# Editing a helical minibinder against a GSKIP domain

The target is a GSKIP domain-containing protein from Hymenochaetaceae.

Target sequence: MPSTSASPSSGSSSFFRTELEHALSEQLFGIAGYSMQSSATAHDASAAVTLLERVQIIITLTIRGYQVTGGPVPANENPEFEDLEALLQHYSPMYNTKRTELLVAKLSAESVSDSSW

Starting binder: SEEAEELLELVKELYEEARKYANDPDVPEYLRERLRQLAEFLREIIESGDVTEDSLRMILRFFRSYLKEIEKVRRRARRQ

This is the structural model for those sequences.
Amino acid sequence: MPSTSASPSSGSSSFFRTELEHALSEQLFGIAGYSMQSSATAHDASAAVTLLERVQIIITLTIRGYQVTGGPVPANENPEFEDLEALLQHYSPMYNTKRTELLVAKLSAESVSDSSW
Amino acid sequence: SEEAEELLELVKELYEEARKYANDPDVPEYLRERLRQLAEFLREIIESGDVTEDSLRMILRFFRSYLKEIEKVRRRARRQ
């Protein structure tokens, strides 16, 4: 019997993969795309992410946070971030532009479009 | 250590909360599955005793995200 009566695999081995994929899926407005890597373990998961700048980076999620672990980035200056948004803001000026555009659009939609005469 | 014992107590509380929501039929199945996975990860931390303030902060970030999504679903259901 390869599996138990619980979920289809060990829950800890899929947690980081599920979380990273979910986080990336929420950022599709600000990235060109992503592809999950098959090398996930109980302690980490990685994805190839294509930025709007047309640069591909590797993002790894562990319990320490999100970190760029591959791509055309400085080898020794890749900090860990508590959320994916902070990582993308750090590496992608075009992500920041898109995020700001969405915020402005949301605030404009909430404001009265003709509060003056 | 003393610090680790305090952190583990918080992890145990989060574990019970995650299980509560994972078994709540009013929570959508995709969120229940993610909460189930979180609970299994937390159980491993409890068994190993290997937790830091930074790792707990990350756990809380994941959990708060799930609670926010559950609240959105509950608000939509209440409008009916």

Nothing here is measured: the structures are computed, and each change in binding reflects how a structure prediction model rates that variant's interface.

## Charged and aromatic contacts on binder helices 2 and 3

Step 1 edits helix 2 of the starting binder, our first parent, with R34M and L38V. The variant comes out behind in the prediction. In the parent, R34 forms a salt bridge with target E19, hydrogen-bonds to H22 and lies against T18, while binder L38 rests on target F15. Methionine cannot make the salt bridge and valine has less reach than leucine, so either edit could be responsible. The model finds no reliable placement for the variant.

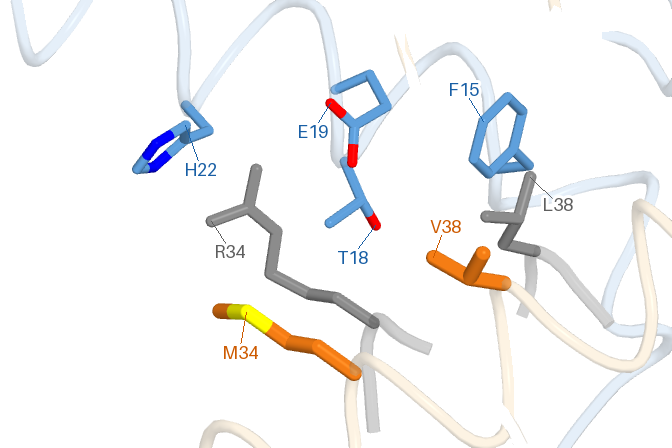
R34M and L38V on the parent's pose beside target F15, T18, E19 and H22, with old side chains gray, new ones orange and target residues blue. Each close-up shows one of several predicted models, with close polar atoms joined by dashes; some don't hold up in repeat predictions, and the text doesn't count them.

Step 2 moves to helix 3 with R57N and R61W, which together are predicted to impair binding. These binder arginines face an acidic stretch of target loop, R57 pairing with E82, and R61 with D83 and the backbone of E82. Both replacements are neutral, and the loss of complementary charge may explain why the docking becomes uncertain.

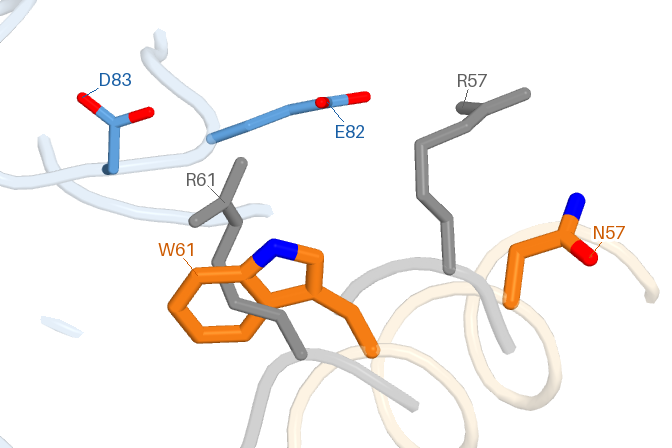
R57N and R61W near target E82 and D83.

In step 3, F41W and R61T leave predicted affinity about level, and the parent stays. Binder F41 normally sits against target S12, F16 and I63, and R61 holds the acidic loop. The variant docks differently, with neither new residue keeping a steady hold on the target. The tie therefore says little about whether the original interface tolerates these edits.

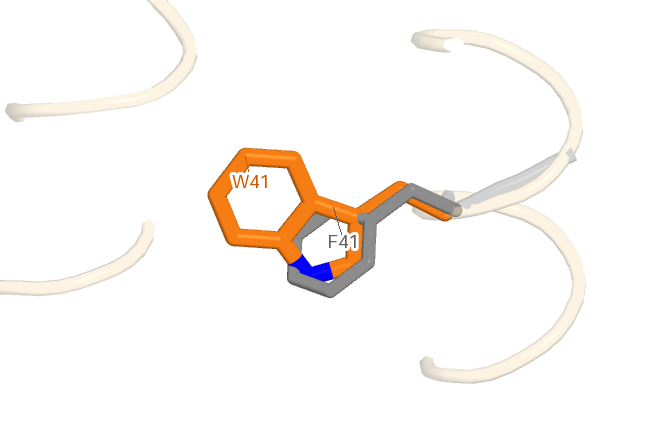
F41W with the parent laid onto the new pose, where no target residue is near enough to draw.

Step 4 pairs E40Q with R57V, and the binder is less likely to bind, by the model. Its E40 only leans on target G11, and glutamine is similar in size. Valine, however, cannot replace the salt bridge from R57 to target E82. That looks like the larger chemical loss, but the edits are not separated and no dependable pose emerges.

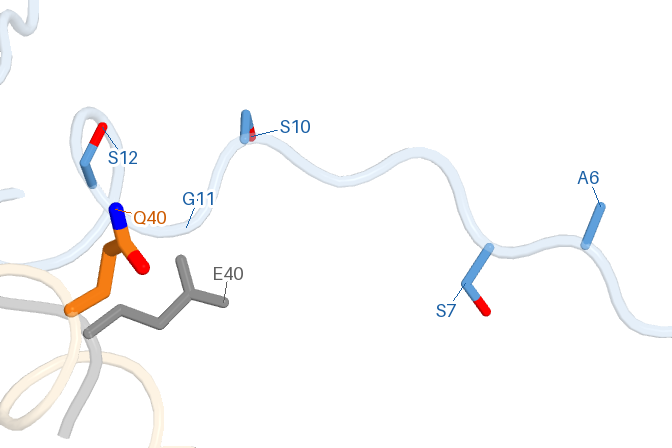
E40Q near target A6, S7, S10, G11 and S12.

## The core and its rim

With L38W and M58N in step 5, predicted affinity decreases. The binder's flexible M58 lies along target I63, R64 and G65 and reaches E82, a surface that the shorter, polar asparagine would probably cover poorly. Tryptophan may also be too bulky for the spot where L38 meets target F15. Both ideas are inferences, since the model cannot settle on a complex.

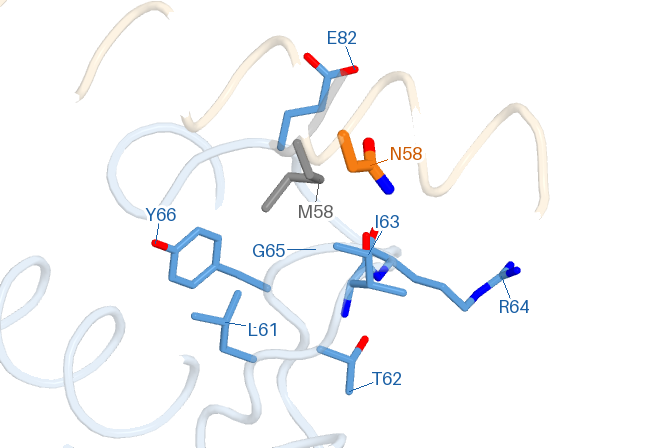
M58N on the parent's pose, beside target L61 through Y66 and E82.

Step 6 combines R34W and E40Q and comes out behind the parent in the prediction. Tryptophan could in principle stack on target H22, but it has no positive charge for target E19, the same shortcoming methionine has at this position. The edit facing target G11 may contribute too, and the variant's placement is too uncertain to tell.

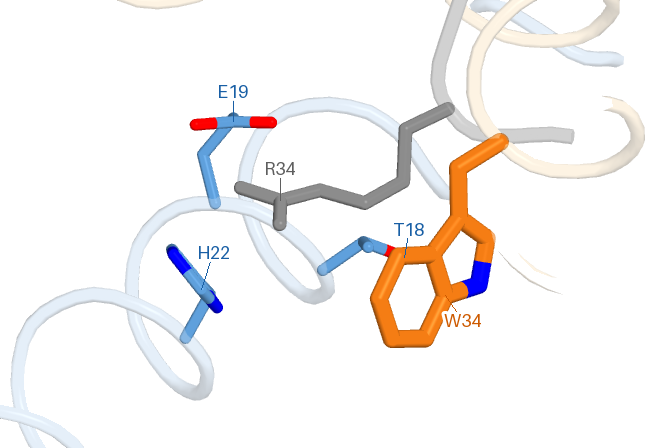
R34W on the parent's pose, next to target T18, E19 and H22.

The edits of step 7, L38S and Y66E, are predicted to impair binding. Binder Y66 lies against target E19 and hydrogen-bonds to it, so a glutamate here would set one acid against another. Serine, meanwhile, gives up most of the nonpolar surface that L38 offers target F15. Either change could account for the lack of a clear binding mode.

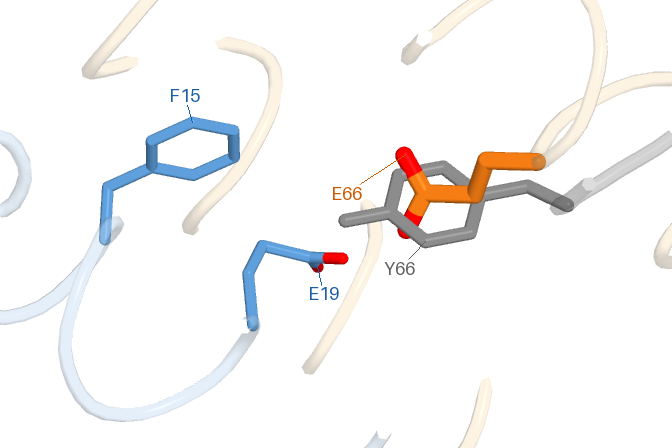
Y66E on the parent's pose, with target F15 and E19.

Step 8 tries R57Q and R61A, and predicted affinity falls. Glutamine can still donate hydrogen bonds and alanine suits a helix, but neither can form the parent's salt bridges to target E82 and D83. The model again fails to place the binder with confidence. Losing both arginines to different replacements has the same result as in step 2, which suggests that their charge matters.

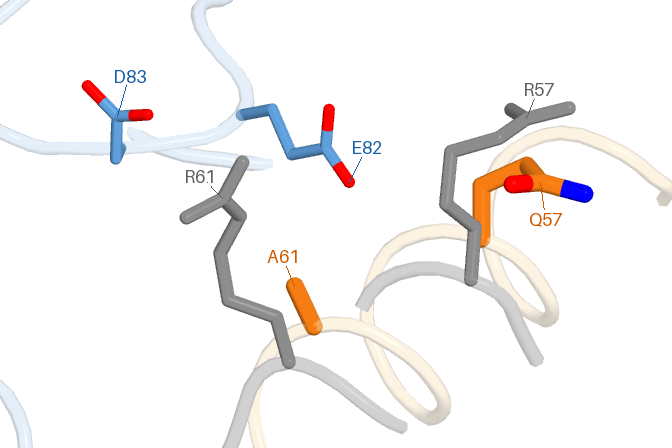
R57Q and R61A near target E82 and D83.

Step 9, E44S with S55W, makes a binder that is less likely to bind, by the model. Binder E44 hydrogen-bonds to target S12, which a short serine may not reach. Binder S55 sits against target I63, where a rigid indole ring could crowd the interface. There is no trustworthy pose in which to check either explanation.

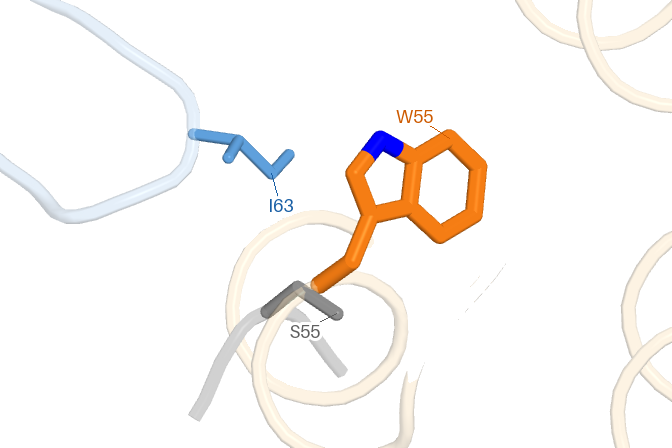
S55W beside target I63.

For step 10, E40L and M58L, the prediction shows essentially no change, so the parent is kept. The original side chains touch target G11 and the I63 loop respectively, whereas neither leucine makes a consistent contact. As in step 3, the binder adopts another pose, so this does not show that leucine can do the job of M58.

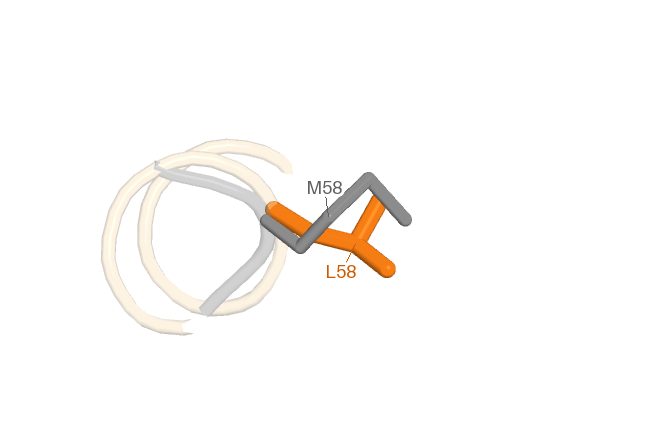
M58L with the parent laid onto the new pose, with no target residue close enough to show.

## Around target F16 and the I63 and E82 loops

Step 11 introduces F41L and D54K, and the variant comes out far ahead in the prediction. Binder D54 only grazes target I63, but the longer, positive K54 forms a salt bridge with target E80 and lies along R64, despite their like charges. L41 keeps the contact with target F16 and adds F15, while giving up S12 and I63. Binder I59 now meets I63 as well. Trading an acid for a base near the target's acidic loop is a plausible source of the gain, though the step does not isolate it. Both edits carry forward in the new parent.

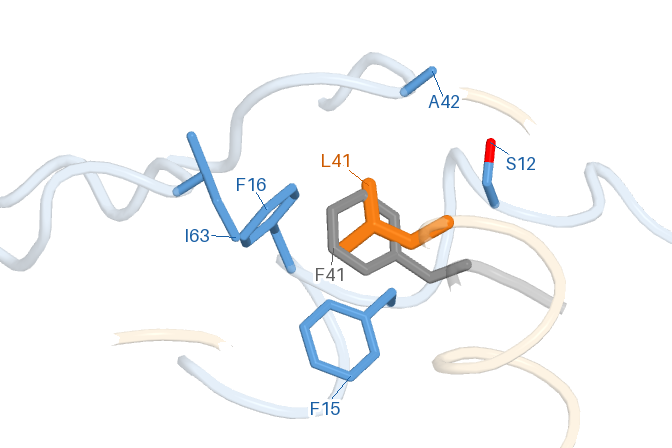
F41L among target S12, F15, F16, A42 and I63.

Against this parent, Q37S and M58Q in step 12 sharply decrease predicted affinity. Binder Q37 hydrogen-bonds to target S14 and touches F15, while M58 covers target I63, G65 and E82. The variant shifts to a different pose in which neither replacement has a lasting contact. Serine may be too short for the first site, and glutamine too polar for the second.

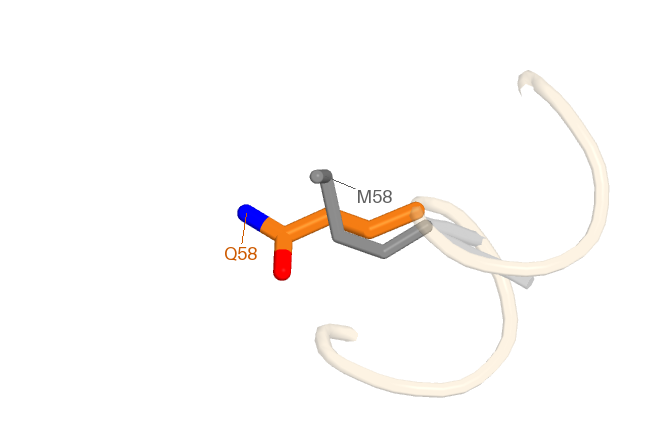
M58Q with the parent laid onto the new pose, where no target residue lies within drawing range.

Step 13 makes R61E and Y66D, which are predicted to impair binding severely. In this parent, R61 rests on target E82, and binder Y66 touches target F15 and hydrogen-bonds to E19. Each edit puts a negative charge beside a target glutamate, and the second also removes an aromatic ring. Repulsion is a reasonable explanation for the loss of a well-defined complex.

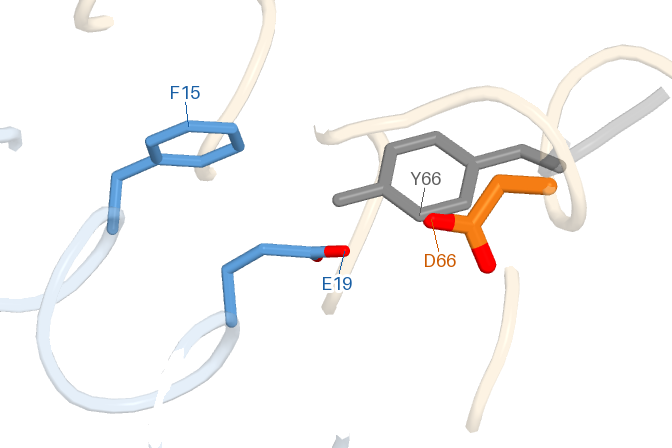
Y66D on the parent's pose, near target F15 and E19.

R57K and M58Y, in step 14, leave the binder much less likely to bind, by the model, and without a reliable pose. Lysine keeps the charge that R57 presents to target E82, though with a different reach and hydrogen-bonding geometry. Tyrosine puts a stiff ring where M58 bends along target I63 and G65. Poor fit at position 58 seems plausible, but a specific need for arginine at 57 cannot be excluded.

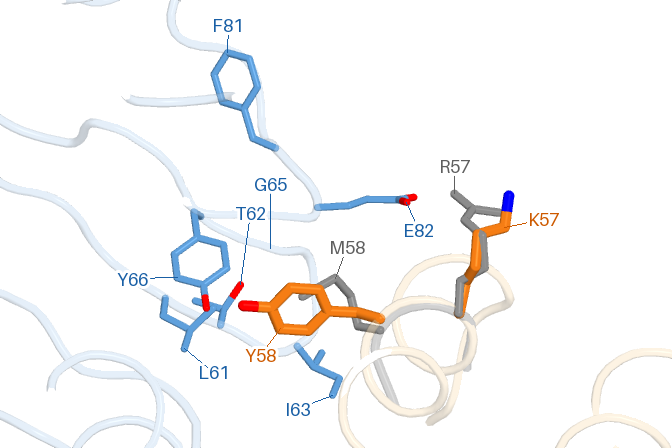
R57K and M58Y on the parent's pose, with target L61, T62, I63, G65, Y66, F81 and E82.

## The faces toward target F15 and I63

Step 15 brings Q37L and S55E, and predicted affinity increases. L37 gives up glutamine's hydrogen bond to target S14 but stays against F15, whose ring is a natural partner for a nonpolar side chain. Binder E55 contacts target I63 just as serine does, so the contacts do not reveal its contribution. The pair becomes part of the parent.

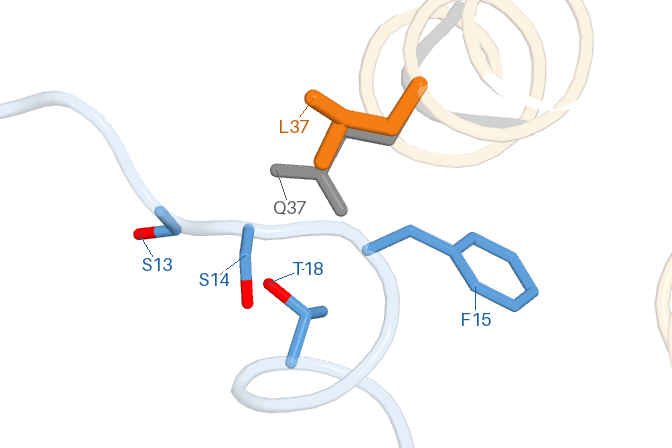
Q37L beside target S13, S14, F15 and T18.

Step 16 makes L38F and L41F, the latter restoring the starting residue, and is predicted to improve binding. F38 takes over the contact with target F15, and F41 touches target I63 in addition to F15 and F16. Binder K54 and M58 pick up packing against target R64, while R34 loses its contact with T18. The rings probably fill the space around the target's phenylalanines more fully, and this variant becomes the parent. Because phenylalanine can return to position 41 in a design that still advances, the gain in step 11 more likely comes from K54, though this remains an inference.

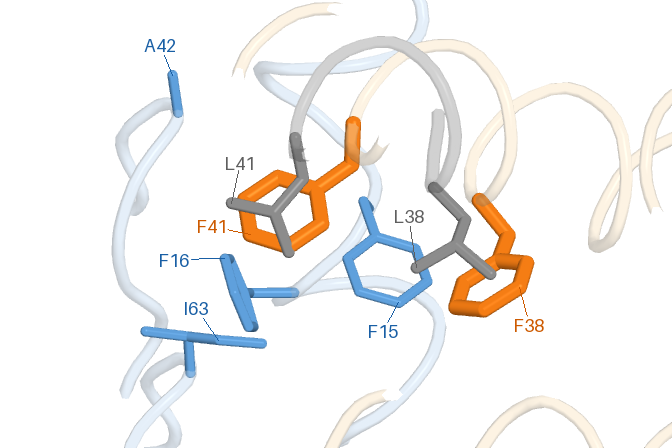
L38F and L41F among target F15, F16, A42 and I63.

With L37E and Y66W, step 17 comes out far behind in the prediction. The parent's L37 now spreads over target S14, F15 and T18, whereas E37 offers only a hydrogen bond to S14. Binder W66 keeps a hydrogen bond to target E19 and touches F15, and binder R34 regains target T18. Since position 66 stays engaged, lost nonpolar cover at 37 is the likelier cause, consistent with the direction of step 15.

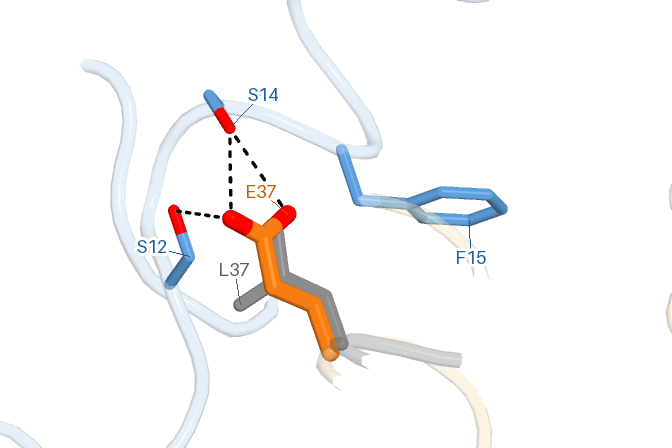
L37E with the parent laid onto the new pose, near target S12, S14 and F15.

Step 18 tests E40Q and E55L, and predicted affinity drops steeply. Locally little changes: Q40 rests on target G11, which E40 merely brushes, and L55 still meets target I63. The losses lie elsewhere, as binder K54 lets go of target R64 and E80, and binder R57 loses its salt bridge to E82. Those losses fit the outcome, but the contacts do not explain how the edits bring them about.

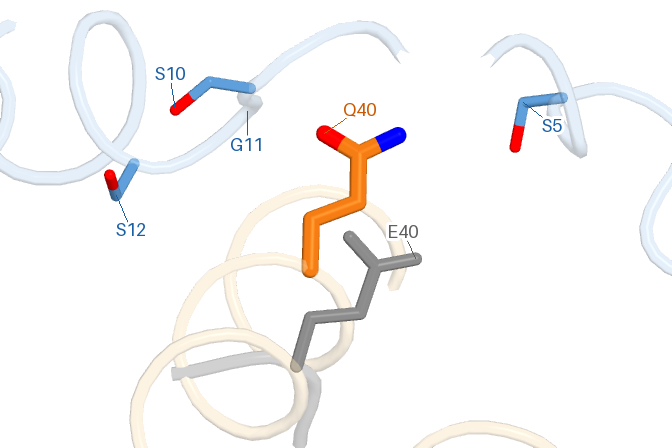
E40Q near target S5, S10, G11 and S12.

In step 19, R34L and F62R are predicted to impair binding heavily. Leucine cannot reproduce the bonds from binder R34 to target E19 and H22. Binder F62 sits against target F15, E19 and L61, and although arginine might pair with E19, it would bring a charge into a largely nonpolar pocket. The model gives no convincing pose, and the parent stands.

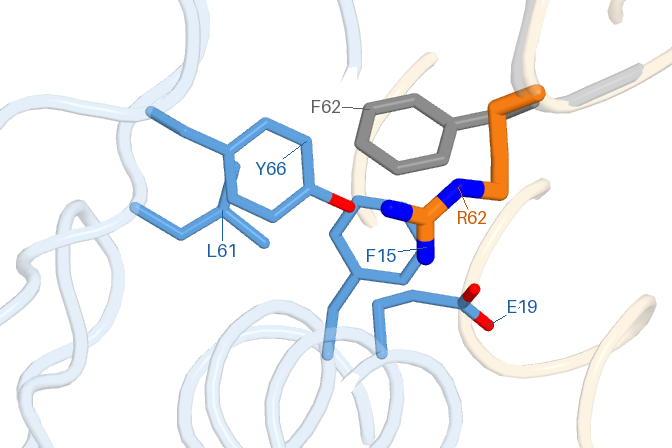
F62R on the parent's pose, with target F15, E19, L61 and Y66.

## The interface as a whole

The best design is the one from step 16, which differs from the start by Q37L, L38F, D54K and S55E. It comes out far ahead of the starting binder in the prediction, with a confidently modelled interface.

Final binder: SEEAEELLELVKELYEEARKYANDPDVPEYLRERLRLFAEFLREIIESGDVTEKELRMILRFFRSYLKEIEKVRRRARRQ

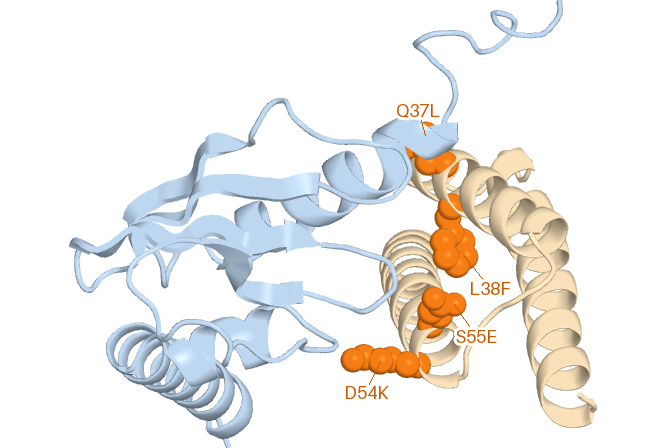
The final complex, with the target pale blue, the binder pale orange and the side chains that differ from the start as orange spheres.

The predictions favor a nonpolar core over target F15, F16, L61 and I63. Binder L37, F38, F41 and F62 surround F15, while I59 and a flexible methionine at 58 cover the I63 loop. Leucine suits position 37, and phenylalanine suits 38, 41 and 62. Since every step changes two residues, these preferences rest on patterns and contacts rather than isolated tests.

Around that core, the model favors positive side chains facing the target's acids: binder K54 for E80, R57 and R61 for E82 and D83, and R34 for E19, with a hydrogen bond to H22. Binder Y66 adds a hydrogen bond to target E19. At the rim, binder E44 bonds to target S12 and binder E69 to target H22, although E69 also lies near the like-charged target E26. Binder E40 and E55 are best retained, even though their own contacts do not show why.

The predictions argue against acids at binder positions 37, 61 and 66, and against removing the charges at 34, 57 and 61. They also disfavor small residues or tryptophan at 38, polar or aromatic replacements at 58, bulky nonpolar groups at 55, and a buried charge at 62.